The target was phosphocarrier protein HPr from Collinsella.

Target sequence: MVEFTKTIKDPLGLHARPVALLYDIIAKHRSDVSVSIGDRHTDGRDVIGLMALCGECGEDIVFRVSGVDEASCVTSIRNLSL

Starting nanobody (VHH), numbered sequentially along the chain: QLQLQESGPGLVKPSETLSLTCTVSGGSIDWNRYLWGWIRQPPGKGLEWIGHIRGRDSTYYNPSLENRVTISVDTSKNQFSLKLSSVTAADTAVYYCARVDIDPDEGSLELYRGQGTLVTVSS

The predicted pose of the binder on its target:
């Protein structure tokens, strides 16, 4: 299991575009992904949950990734511009 | 133009199985392109994603409902369905079927849903 943090740099926050990109990465991997902002939590495959995080520019997103392909999944998420 | 229509019983007894069907018109179910799923909204509460399917290998059920949820597709009827077993009063909600279009190349996410159907769990 790998845990890491990304700071939201998009001025519009975690809106539909970055959510779509993030979901695409997660859906292409077999690893389980947990996504948190503060005490707000969701499964990375929960499309409504990702939007409901309502992440704003400057907030930190904590990712917890676990699975057979977790190294590849982590790399792809780390490379995503948020 | 795409239309989604929920159908099924509006009243379900506790401990029984809630069963809903979504009929899709104005487009065909495309297993590999779209998320086909169900949302619910309990009275006075927010939307909750029940789960979805895309293709043979991409199924997601909300972890709080995972043991009770089945979503299935009948492409010959252009329908998909929800079964939620062992219902209680907490499962009373408006239920919506939905298609989610995710296009990472365009950076877009669009949700299409039906008008919703109220399902009440009561004796």
């Amino acid at each position: 299991m790998v845990e890491f943090t990304k700071t939201i740099k998009d001025p519009l926050g975690l809106h539909a575009r970055p959510v779509a990109l993030l979901y695409d990465i997660i859906a292409k991997h077999r690893s389980d992904v947990s996504v948190s902002i503060g005490d707000r939590h969701t499964d990375g495959r929960d499309v409504i949950g990702l939007m409901a995080l309502c992440g704003e520019c400057g907030e930190d997103i904590v990712f917890r990734v676990s699975g057979v392909d977790e190294a590849s999944c982590v790399t792809s998420i780390r490379n995503l511009s948020l | 133009q795409l239309q989604l229509q929920e159908s099924g019983p509006g009243l379900v007894k506790p401990s029984e199985t809630l069963s809903l069907t979504c009929t899709v018109s104005g487009g065909s179910i495309d297993w590999n392109r779209y998320l086909w799923g169900w949302i619910r909204q309990p009275p006075g509460k927010g939307l909750e994603w029940i789960g979805h399917i895309r293709g043979r290998d991409s199924t997601y059920y909300n972890p709080s409902l995972e043991n009770r949820v089945t979503i299935s597709v009948d492409t010959s009827k252009n329908q998909f369905s929800l079964k939620l077993s062992s219902v209680t009063a907490a499962d009373t909600a408006v239920y919506y079927c939905a298609r989610v279009d995710i296009d990472p190349d365009e950076g877009s996410l669009e949700l299409y849903r039906g008008q919703g159907t109220l399902v009440t769990v009561s004796s």

All structures and binding outcomes here were predicted from models of the complex, not measured.

The first candidate combined Y60->E in CDR2 with S108->R in CDR3. Y60 had packed against the target's D43, R45 and D46, while S108 only grazed target A20. Predicted binding improved, and this candidate became the parent. E60 formed a salt bridge with target R45 and a hydrogen bond to target Y23, whereas R108 stayed marginal. The new polar contacts were the likelier cause, though neither substitution was tried alone.

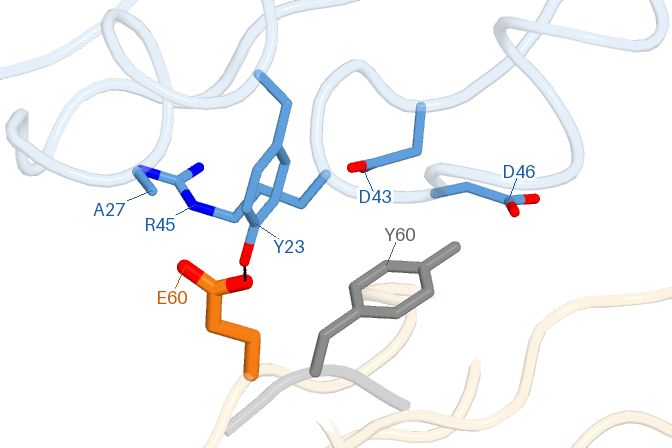
Y60->E, with the old side chain in gray, the new one in orange, and target Y23, A27, D43, R45 and D46 in blue. The close-ups each come from a single predicted structure, whose polar contacts are dashed; the description keeps to bonds found in a majority of the models.

E106->D shortened a CDR3 side chain that had brushed target R17. The candidate ranked far below the parent, and no reliable complex could be modeled. So slight a contact did not explain the loss.

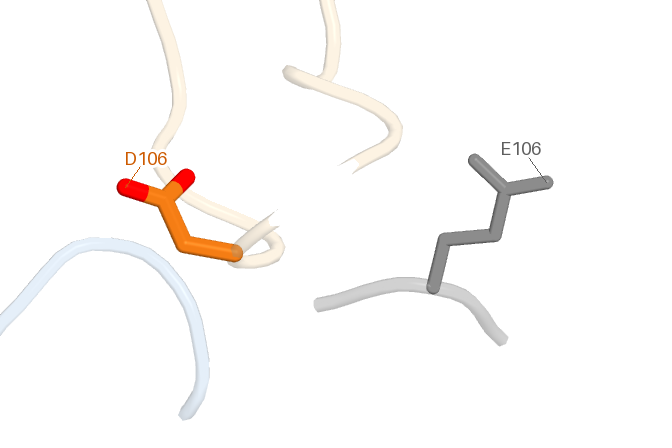
E106->D, overlaid on the parent's pose.

I102->Y and G107->V came together in CDR3. I102 had rested on target A20 and Y23, and G107 had lightly touched target A16 and R17. The predicted effect was strongly negative, leaving the binding mode uncertain. Tyrosine may have crowded the target helix, or valine may have strained a loop that needed glycine.

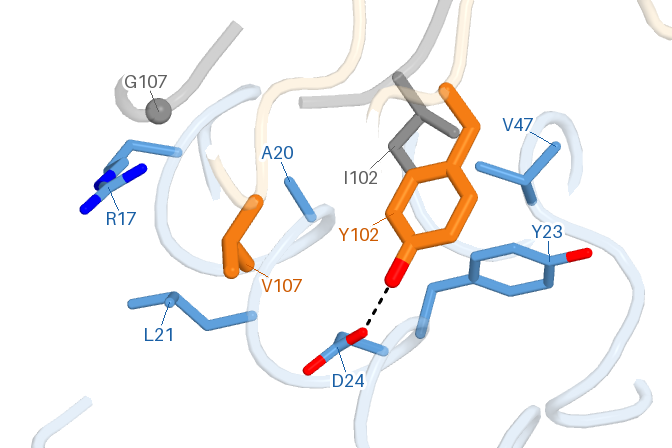
I102->Y and G107->V, with target R17, A20, L21, Y23, D24 and V47.

L111->G removed a CDR3 side chain that had packed against target I48. This candidate was expected to be a much weaker binder and had no convincing placement on the target. Glycine probably gave up hydrophobic cover for I48 and loosened the loop.

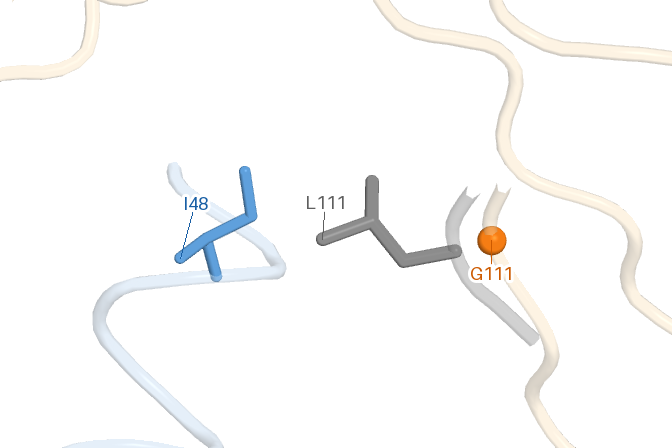
L111->G on the parent's pose, beside target I48.

L109->I changed the branching of a CDR3 residue lying against target V19, V47 and M51. It scored above the parent and was kept. I109 held those contacts and added target A16, suggesting a closer fit to this nonpolar patch. Elsewhere, binder V100 replaced binder I39 against target I48, and binder P104 lost contact with target L21 and D24.

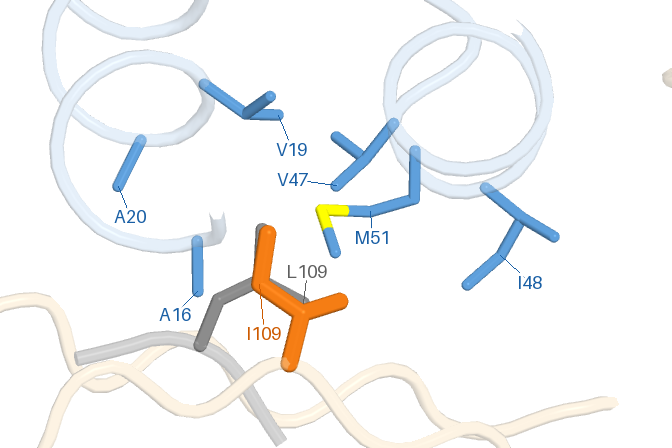
L109->I among target A16, V19, A20, V47, I48 and M51.

I109->M put a longer, unbranched chain where isoleucine had met target A16, V19, V47 and M51. Predicted binding was sharply reduced, and the model gave no dependable pose. Hydrophobicity alone was apparently not enough, and the patch seemed to prefer a compact, less flexible shape.

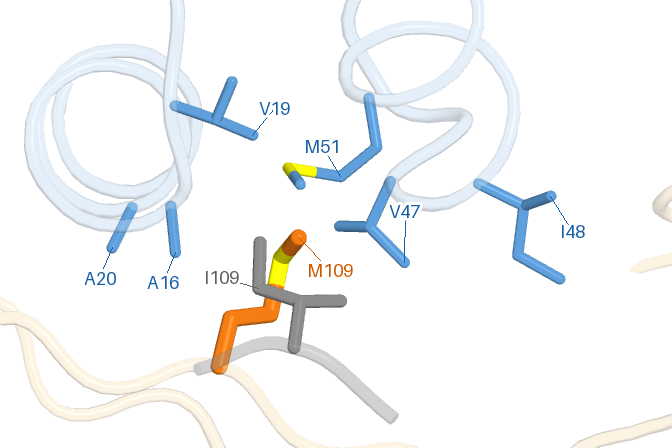
I109->M among target A16, V19, A20, V47, I48 and M51.

The next candidate paired V100->A with D105->I in CDR3. V100 had packed against target I48, and D105 had scarcely reached target R17. It ranked much lower, without a well-defined complex. Alanine may have been too small to cover I48, or losing a negative charge near R17 may have mattered; the two effects could not be separated.

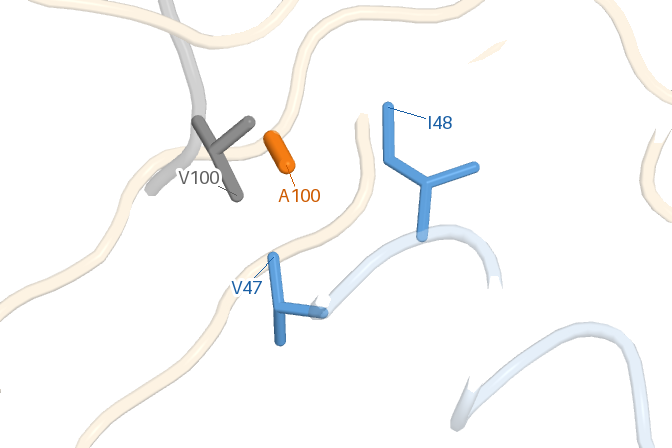
V100->A beside target V47 and I48.

E60->L replaced the glutamate that had hydrogen-bonded to target Y23 and paired with target R45. The candidate scored far below the parent and could not be placed with confidence. Leucine can make neither polar interaction, which supported the idea that the carboxylate suited this site.

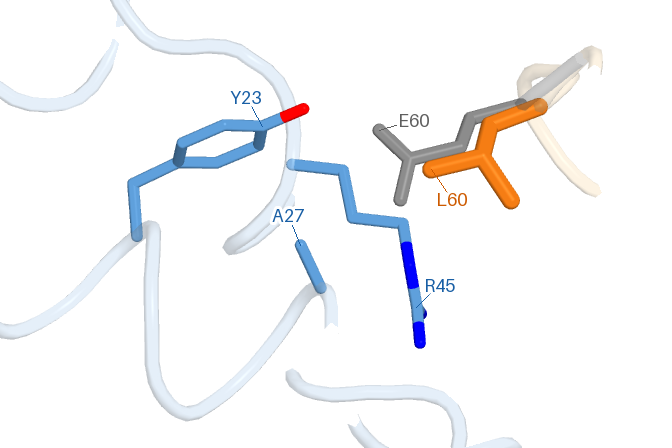
E60->L on the parent's pose, with target Y23, A27 and R45.

P104->L exchanged a CDR3 proline that by then lay against target R17 and A20. The predicted effect was positive, and the substitution was carried forward. L104 packed against target A20, L21 and D24, and binder I109 also gained A20. Leucine's longer reach probably covered more of the helix face.

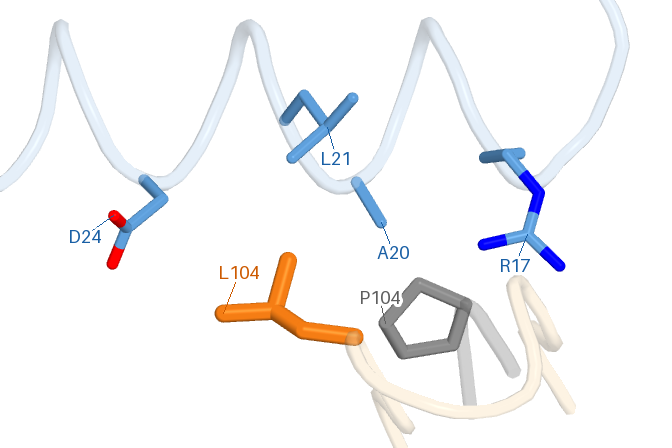
P104->L with target R17, A20, L21 and D24.

I109->L restored the starting residue where isoleucine now touched target A16, V19, A20, V47 and M51. Predicted binding was greatly reduced. Leucine kept all of these but A20. Binder V100 lost target V47 and I48, and binder I102 lost V47, although binder I39 regained I48. Isoleucine's branch near the backbone seemed to help seat its neighbors as well.

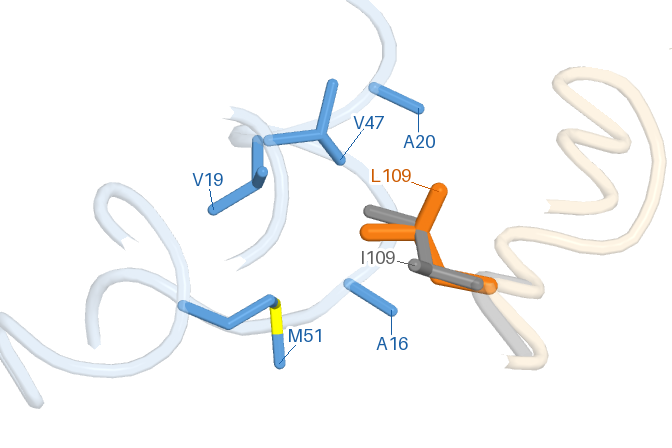
I109->L among target A16, V19, A20, V47 and M51.

D105->L and R108->N removed two CDR3 charges that had only skimmed target R17 and A16, respectively. The pair ranked far lower than the parent. L105 made no consistent contact, N108 still skimmed A16, and binder G107 gained a hydrogen bond between its backbone and that of R17. These contacts did not account for the drop.

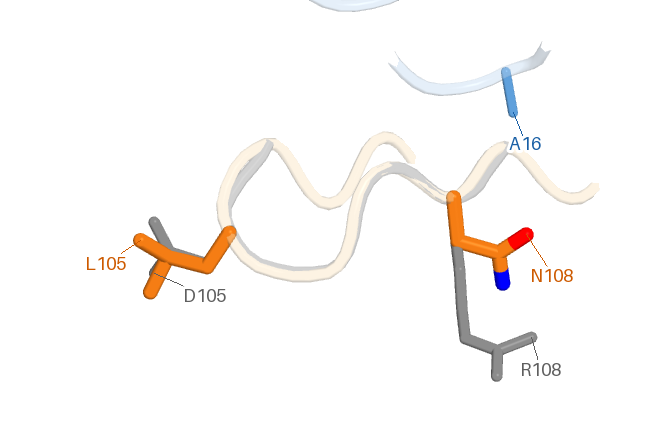
R108->N and D105->L, with target A16.

L35->E, H52->I and L104->H altered all three CDRs. L35 and H52 had packed against target Y23, with H52 also hydrogen-bonding to it, and L104 had covered target A20, L21 and D24. The result was expected to be a far weaker binder, and its pose was unresolved. Placing a charge by the Y23 ring while removing a hydrogen bond was a plausible cause, but the more polar H104 could also have contributed.

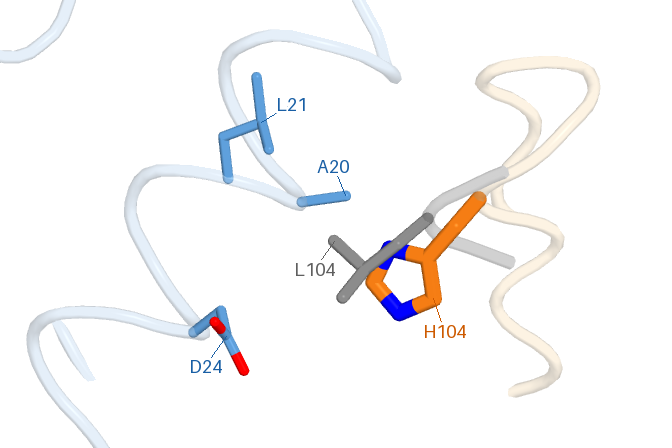
L104->H on the parent's pose, with target A20, L21 and D24.

V100->I added one carbon to a side chain resting on target V47 and I48. Predicted binding was essentially unchanged, so the parent was retained. I100 touched the same two residues, and binder I39 picked up I48. The site appeared to accept the extra bulk without rewarding it.

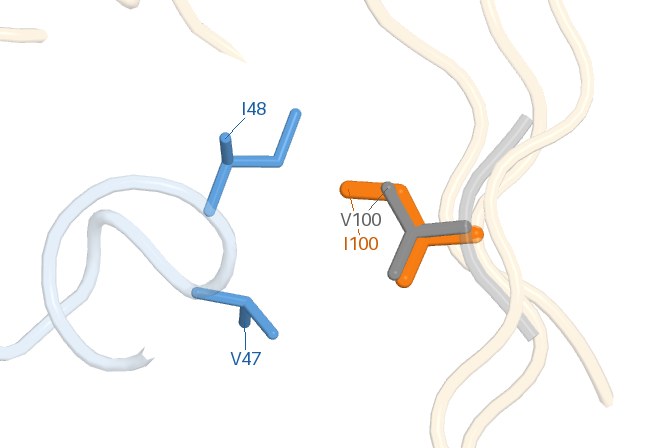
V100->I beside target V47 and I48.

V100->I was then combined with I29->T in CDR1 and R56->S in CDR2. V100 had contacted target V47 and I48, while I29 and R56 had no lasting contact with the target. This candidate ranked higher, and all three substitutions entered the parent. I100 kept valine's partners, and neither T29 nor S56 engaged the target steadily. Binder I39 and E60 gained packing against target I48 and Y23, respectively, and binder R54 lost target A27. Because V100->I alone had been neutral, the gain probably involved one or both other substitutions, perhaps through loop shape.

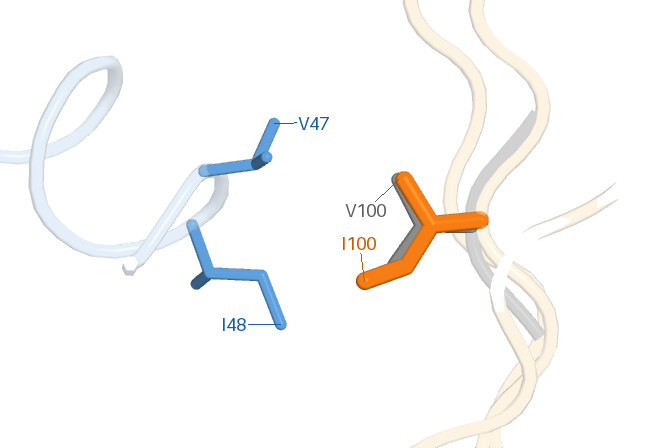
V100->I in the combined candidate, beside target V47 and I48.

I109->F introduced an aromatic ring where isoleucine had fitted among target A16, V19, A20, V47 and M51. It scored far below the parent, with no trustworthy pose. The ring was probably too bulky for a site where leucine and methionine had also trailed isoleucine.

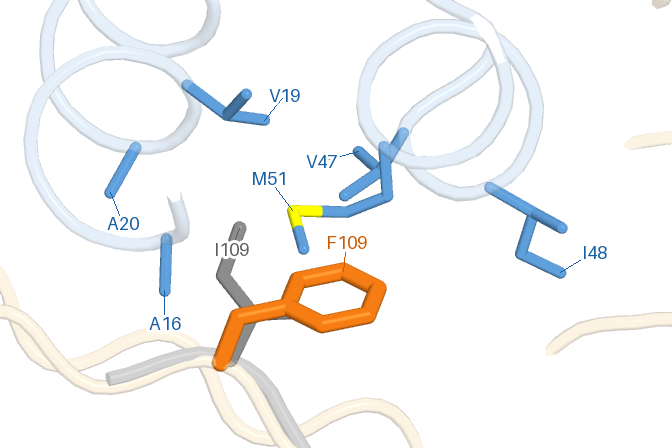
I109->F among target A16, V19, A20, V47, I48 and M51.

L104->F enlarged the residue lying across target A20, L21 and D24. The predicted effect was negative. F104 kept A20 and D24 and made a backbone hydrogen bond to target R17, but lost L21. Binder E106 lost its own backbone hydrogen bond to R17, and binder I39 lost target I48. The flat ring likely matched the helix less well than leucine did.

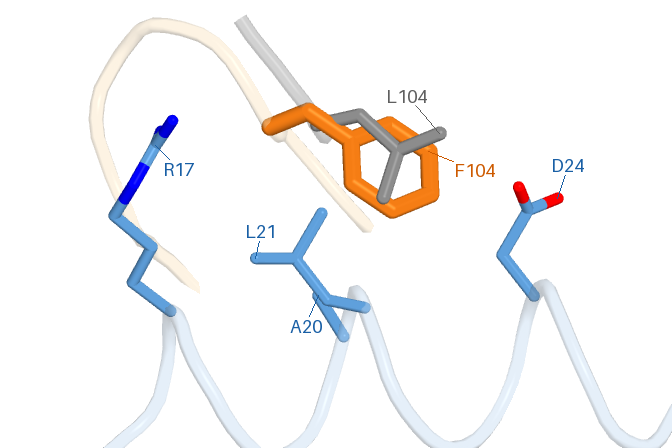
L104->F with target R17, A20, L21 and D24.

The best design overall carried I29->T, R56->S, Y60->E, V100->I, P104->L, S108->R and L109->I. It ranked far above the starting nanobody, and its interface was predicted with confidence.

Final sequence: QLQLQESGPGLVKPSETLSLTCTVSGGSTDWNRYLWGWIRQPPGKGLEWIGHIRGSDSTEYNPSLENRVTISVDTSKNQFSLKLSSVTAADTAVYYCARIDIDLDEGRIELYRGQGTLVTVSS

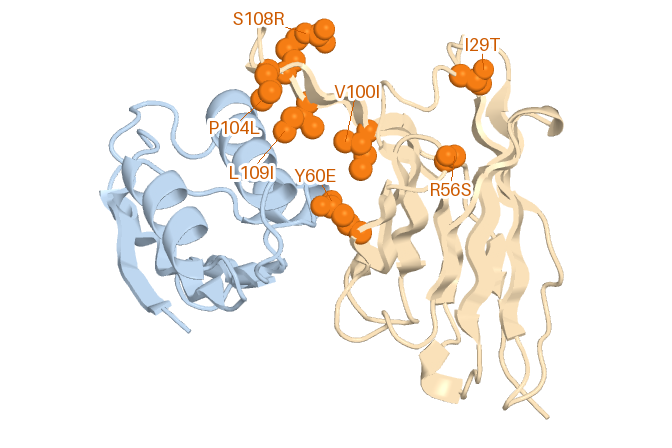
The whole final complex, with the target in pale blue, the binder in pale orange and the side chains that differ from the start as orange spheres.

The predictions favored branched aliphatic side chains in CDR3 against the target's helices. Binder position 109 preferred isoleucine on target A16, V19, A20, V47 and M51, and position 104 preferred leucine on target A20, L21 and D24. Valine or isoleucine at 100 joined binder L111 and I39 around target I48, while binder I102 bridged target A20, Y23 and V47. Beside this core, the models favored glutamate at 60, paired with target R45 and hydrogen-bonded to target Y23. Binder L35 and H52 also held Y23, framework W49 covered target D43, R45 and D46, and binder E106 and G107 made backbone hydrogen bonds to target R17.

The predictions disfavored leucine, methionine or phenylalanine at binder position 109, phenylalanine at 104, leucine at 60 and glycine at 111. They also argued for caution across binder positions 105 to 108, where side chains hardly touched the target, yet even E106->D carried a large predicted cost.